Shaping a nanobody against a Mur ligase domain

A histidine in a loop just beyond a helix marks this site, which runs across that helix to a neighboring strand. The target is the Mur ligase N-terminal catalytic domain-containing protein from Nitrospira sp., and the binder is a 117-residue nanobody. Every structure and binding effect described here comes from computation rather than experiment.

Target sequence: MARDPLTVTQLLAALHGQVEVQEQRGDVNRPVHGIADDSRAVTGGSLFVAVKGERVDGHDFIEQAIKAGAGAVIAQAAVASGSVPFVRVADSRKALGLLGSRFYGDPSARLKKSSA

Starting nanobody: QVQLAESGGGLVQPGGSLRLSCSASGGFSSIFNMGWYRQAPGKQRELVASIIKSRRPVTNYADSVKGRFTISRDNVEKRVYLEMNNLKPEDTAVYYCNAVGLFDDYWGQGTQVTVSS

Predicted starting complex, target first:
């Protein structure tokens, strides 16, 4: 039996002192089952992080990510988010790195996961 | 170990006001988000309001309480407050204080708010 998944709020703590949270809406105390910056990689309960690249702006795909099952959205621009929780941050690319590192990169957190 | 203690609940008439307080004890230096949830009998616990520790405090309110409730935070005293105005019967619930840090998620025991004529 696995331990409880991290919530959006717990992940946001990784941004403290690094990336400013500017806005939040909805109940961000919900579990995150994955982090995605590509709407085509979103699964149920994913945290979608909208990041602007050179050719593609992830903000254009927020509605698609929600339809694909994103449980929450992090973005750099003020956008509509429908009924899912939403967090606006000063730098979504830097946030993606910090959140991904917290969610995937802690060996102690992985060792706490049940392999059974 | 962090413990949260709520106070300020009670019985009020519709249109009345209450101020809830939540104090924290223990190692609270890493607490990032504090807030209030409520649960009415037979219903799921729902967010009321939360506030993030940041250079500019960032608040989050349930639609049902916007304009009536105000959350504030005293980081020196490690307290969070919920000013509840223009209370309605549907606000009747047990109100729980919540604190969240990098690894920890803490809940108070709850304080009853009853709005009845």

Numbering is sequential along each chain, without antibody conventions. All swaps are in the binder, and each design is compared with the parent sequence, the best so far.

What do F103Y and D104N do in CDR3? F103 grazes target R102, and D104 has no steady partner. Predicted binding is essentially unchanged, so the parent stays. Y103 still only grazes R102, and N104 finds no partner.

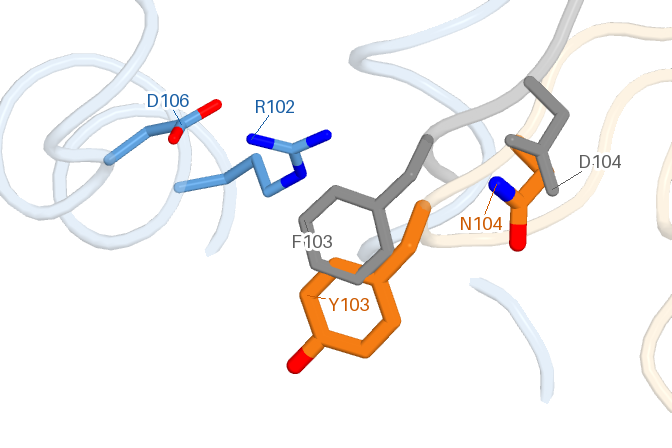
F103Y and D104N near target R102 and D106, with old side chains gray, new ones orange and target residues blue. Dashes in these pictures mark polar contacts in a single prediction; the text follows the consensus of the predictions, so the two can differ.

How does S50D in CDR2 fare with N98M and G101P in CDR3? S50 hydrogen-bonds to target Q24, N98 has no steady contact, and G101 brushes target A13. The predicted effect is strongly negative, and no reliable pose emerges. A new charge beside Q24 or a proline-stiffened loop could be responsible.

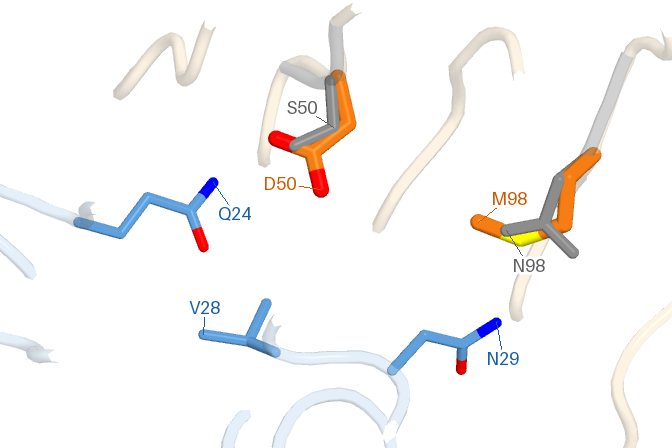
S50D and N98M overlaid on the parent's pose, near target Q24, V28 and N29.

What follows from L102R and D105E in CDR3? L102 rests on target A13 and A14 and bonds through its backbone to target R102, while D105 skims target Q10 and N29. The design is level by the score and is not kept. The pose shifts: the new arginine bonds to A14's backbone and E105 to Q10, but framework L47 leaves target D27. Gains and losses may cancel.

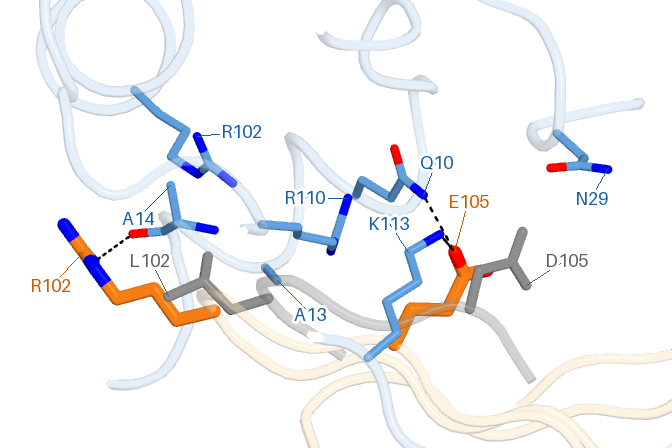
L102R and D105E with target Q10, A13, A14, N29 and R102.

What about F32Y in CDR1 with R56L in CDR2? F32 lies against target L12, A13 and H16, and R56 just reaches target E20. The pair is predicted to weaken binding. Y32 keeps the same partners, L56 has none, and S50 loses its bond to Q24. Either the added hydroxyl or the missing positive charge near E20 might matter.

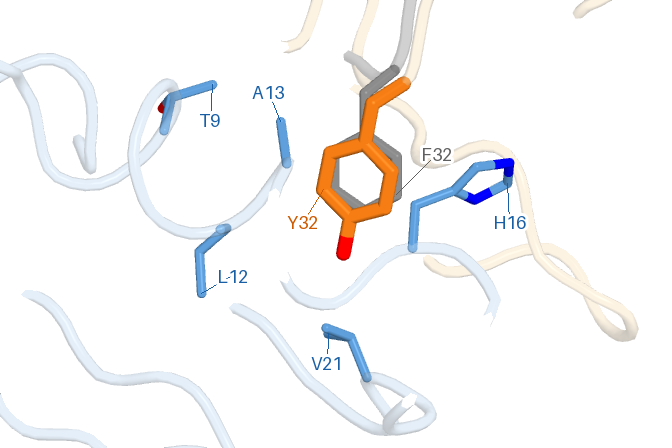
F32Y beside target L12, A13 and H16.

How does CDR3 take G101T, L102D and D105N? G101 brushes target A13, L102 contacts A13, A14 and R102, and D105 skims Q10 and N29. This design is superior by the score and becomes the parent sequence. T101 grazes Q10, and D102 keeps the backbone bond to target R102. N105 now hydrogen-bonds to N29 and F103's backbone to Q10, which plausibly anchors the loop, though no single swap can be credited.

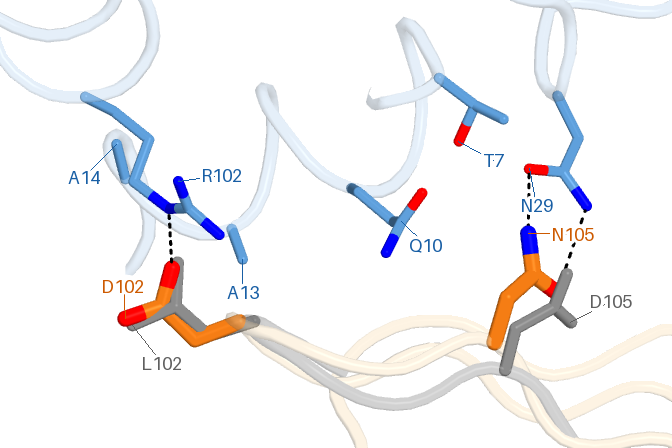
L102D and D105N with target Q10, A13, A14, N29 and R102.

Does F103Y matter alone, with F103's backbone bonded to target Q10? The predicted effect is neutral, and the parent stands. Y103 keeps that bond, which needs no particular side chain.

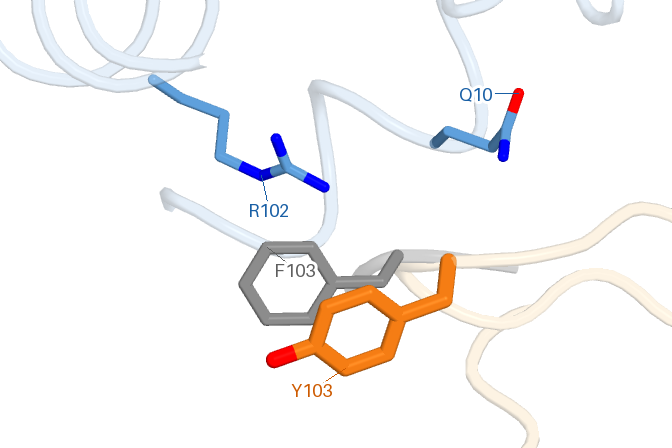
F103Y near target Q10 and R102.

What happens with F32G in CDR1 plus I52G and K53W in CDR2? F32 covers target L12 and A13, I52 meets V21 and Q24, and K53 leans on H16. The swaps are predicted to weaken binding greatly, leaving no dependable pose. Two glycines probably strip away hydrophobic packing, and tryptophan may add crowding.

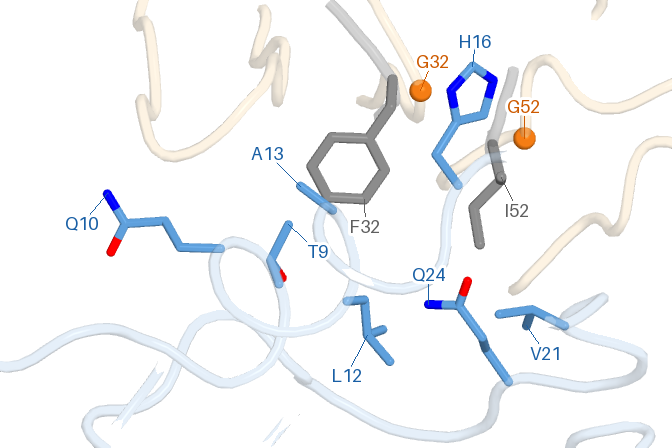
F32G and I52G with target L12, A13, H16, V21 and Q24.

And F32A with N105H? F32 sits on target L12 and A13, and N105 bonds to target N29. The design is far inferior by the score and cannot be placed confidently. Alanine likely covers too little of the helix, though histidine may also disrupt the N29 bond.

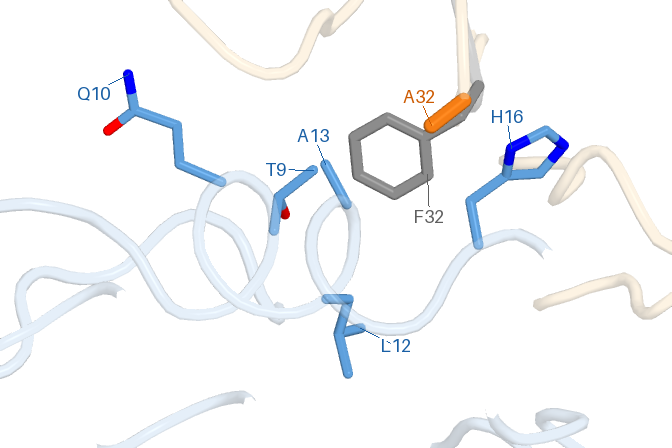
F32A facing target L12, A13 and H16.

What comes of S54Q, at a CDR2 position with no steady target contact? It is predicted to strengthen binding and joins the parent sequence. Q54 packs against target V21 and hydrogen-bonds to its backbone. The longer side chain apparently spans a gap that serine cannot.

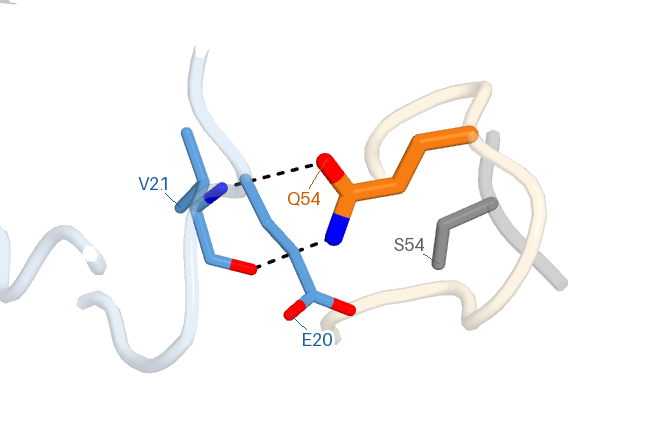
S54Q beside target E20 and V21.

How does V100Y fare in CDR3, where valine nestles against target T9 and Q10? The predicted effect is strongly negative. Y100 keeps both partners and bonds to N29, but N105 loses its own N29 bond, F32 leaves L12, and I52 leaves Q24. The large ring seems to displace its neighbors, so extra contacts can come at a cost.

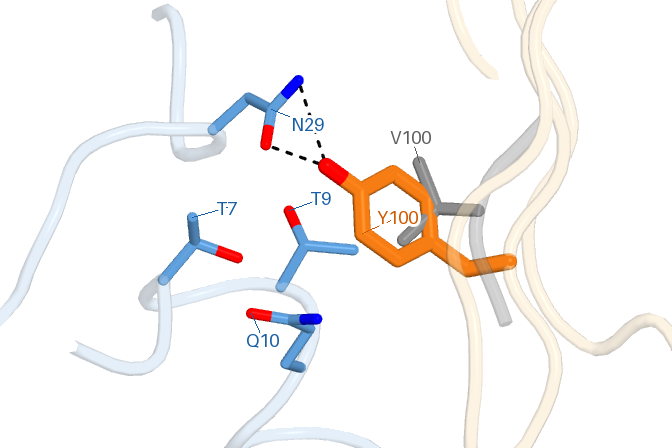
V100Y with target T9, Q10 and N29.

What do N33P in CDR1 and F103W in CDR3 bring? N33 rests on target T9, and F103's backbone bonds to Q10. The design is inferior by the score and is dropped. Both contacts persist, so they do not explain the result.

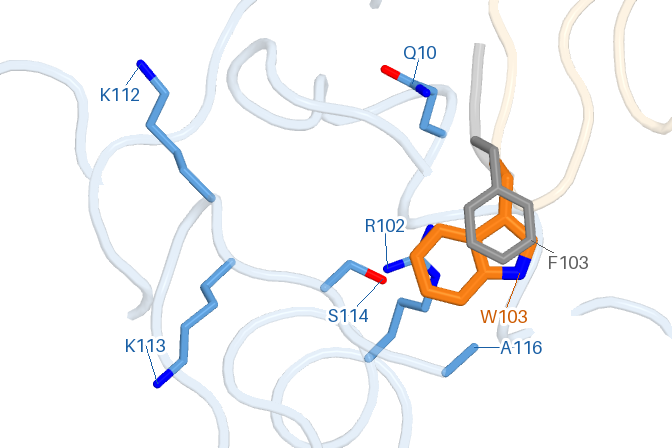
F103W near target Q10 and R102.

What if N33S accompanies I52F in CDR2? N33 contacts target T9, and I52 lies on V21 and Q24. Together they are predicted to strengthen binding, and both enter the parent sequence. S33 only grazes T9, while F52 spans L12 and V21, taking over L12 from F32. The ring may suit this hydrophobic patch between helix and strand, although serine's share is unknown.

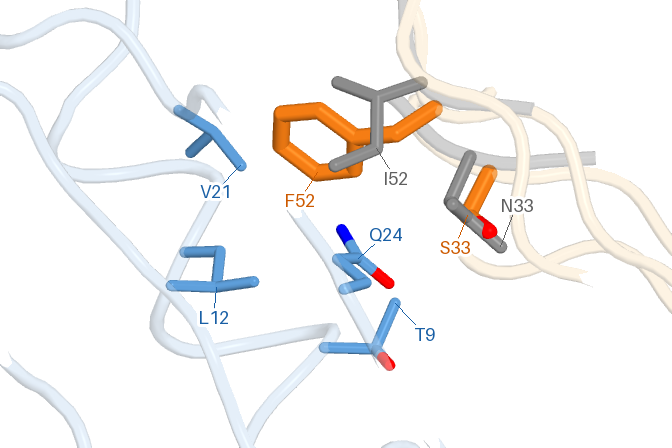
I52F and N33S with target T9, L12, V21 and Q24.

What does D102K do, reversing the charge of a CDR3 residue whose backbone bonds to target R102? Predicted binding holds steady, and D102 stays. Lysine keeps the bond and adds packing on A13. Charge here appears unimportant, consistent with the earlier design containing L102R.

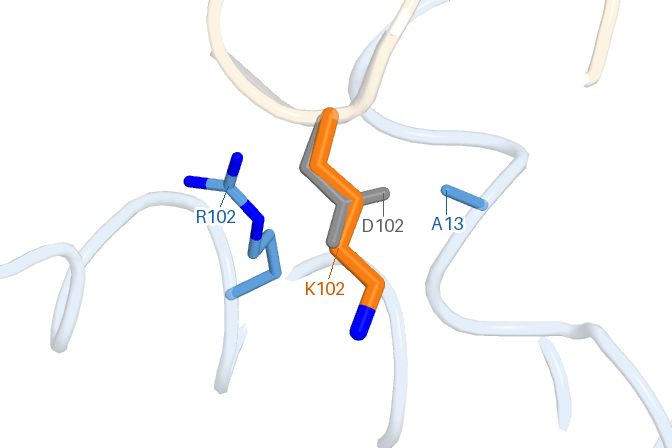
D102K beside target A13 and R102.

How about S33H with Q54R? S33 skims target T9, and Q54 holds V21 by packing and a hydrogen bond. The pair is far inferior by the score. H33 bonds to Q24, and R54 adds a salt bridge to E20 while keeping the V21 bond, but F32 loses H16 and CDR2's V58 loses V21. The bulkier residues may disturb the surrounding fit.

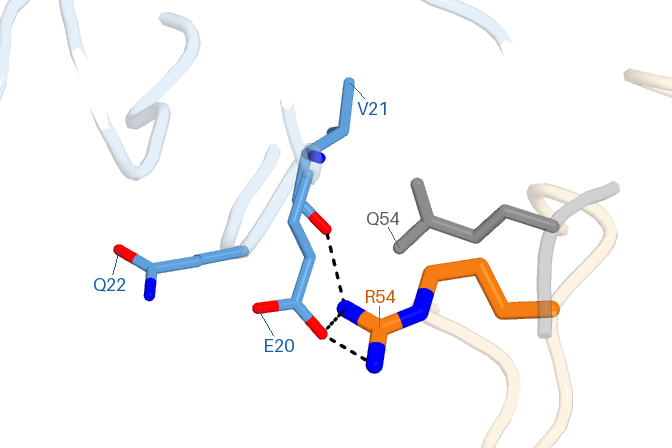
Q54R with target E20, V21 and Q22.

What does F103Y do in this parent, where F103 touches target R3 and bonds to Q10? The predicted effect is negligible, so phenylalanine remains. Y103 trades R3 for target R102 and retains the backbone bond.

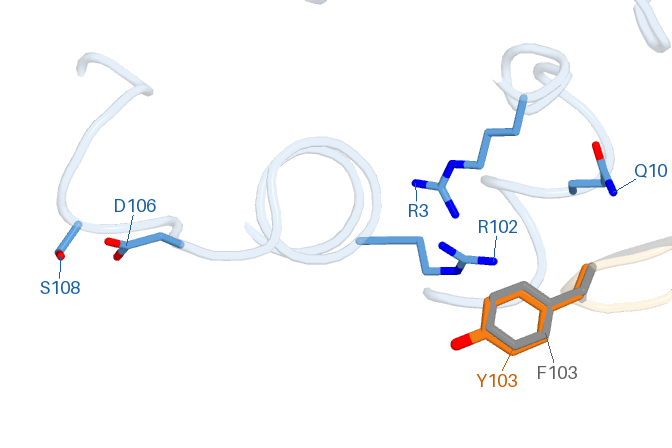
F103Y near target R3, Q10 and R102.

And F103Y with D104S, where F103 has those same contacts and D104 brushes target Q10? The design ties by the score and is not adopted. Y103 now rests on L6, still bonded to Q10, and S104 remains marginal. The ring's packing partner seems to matter little.

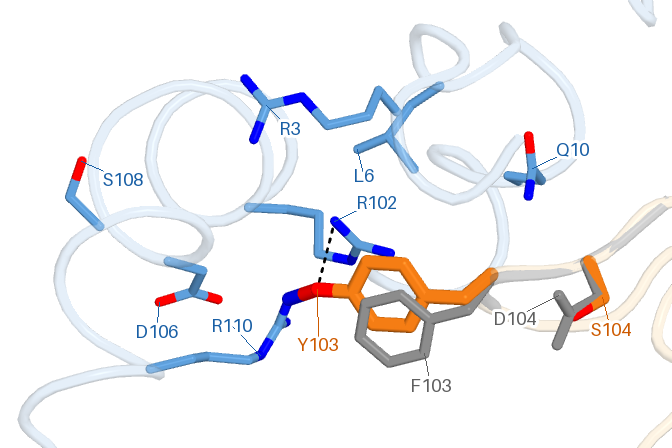
F103Y and D104S with target R3, L6, Q10 and R102.

What results from Q54F and V58N in CDR2? Q54 bonds to target V21, and V58 lies along the target from V21 to Q24. The swaps are predicted to weaken binding sharply, with no trustworthy pose. Phenylalanine cannot supply glutamine's side-chain hydrogen bond, and polar asparagine may pack less well than valine.

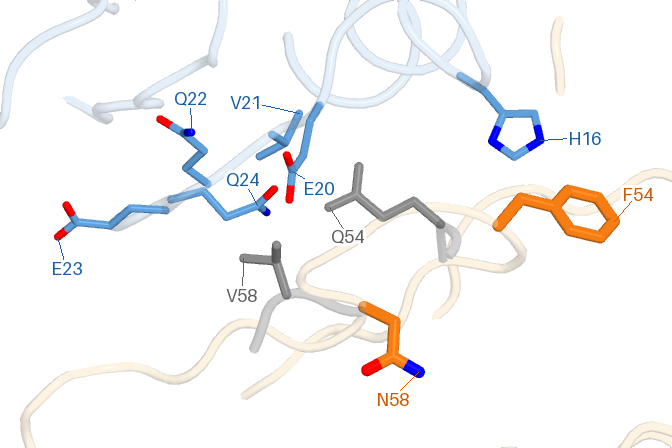
V58N and Q54F along target E20, V21, Q22, E23 and Q24.

The best design overall carries N33S, I52F, S54Q, G101T, L102D and D105N. It is far superior to the start by the score, and its interface is predicted with confidence.

Final nanobody: QVQLAESGGGLVQPGGSLRLSCSASGGFSSIFSMGWYRQAPGKQRELVASIFKQRRPVTNYADSVKGRFTISRDNVEKRVYLEMNNLKPEDTAVYYCNAVTDFDNYWGQGTQVTVSS

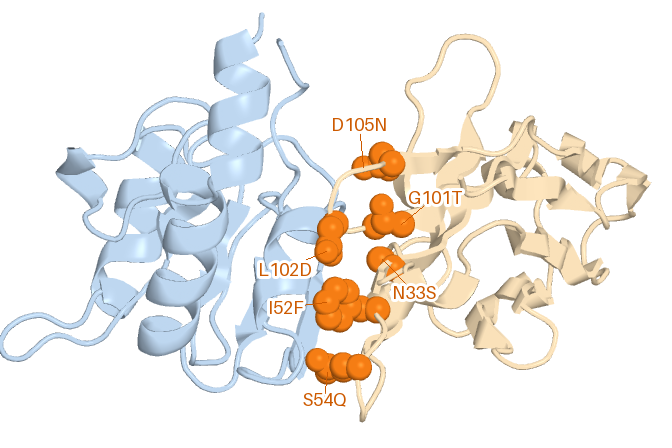
The whole final complex, with the target pale blue, the binder pale orange and side chains that differ from the start as orange spheres.

The predictions favor hydrophobic cover on the target's helix and strand: binder F32 on A13 and H16, F52 across L12 and V21, V58 along V21 to Q24, and a compact V100 on T9 and Q10. Around these they favor neutral hydrogen-bonding side chains, with binder Q54 reaching V21's backbone and N98 and N105 meeting N29. In the framework, Y37 and L47 hold target D27, and N60 contacts Q24 to G26. Binder positions 102 and 103 bond to target R102 and Q10 through their backbones, and accept either charge at 102 and phenylalanine or tyrosine at 103.

The clearest thing to avoid is a bulky ring like tyrosine at binder position 100. Shrinking F32, replacing Q54 or V58, and putting proline or histidine at 33 or proline at 101 also look unfavorable, though those swaps appear only in combinations.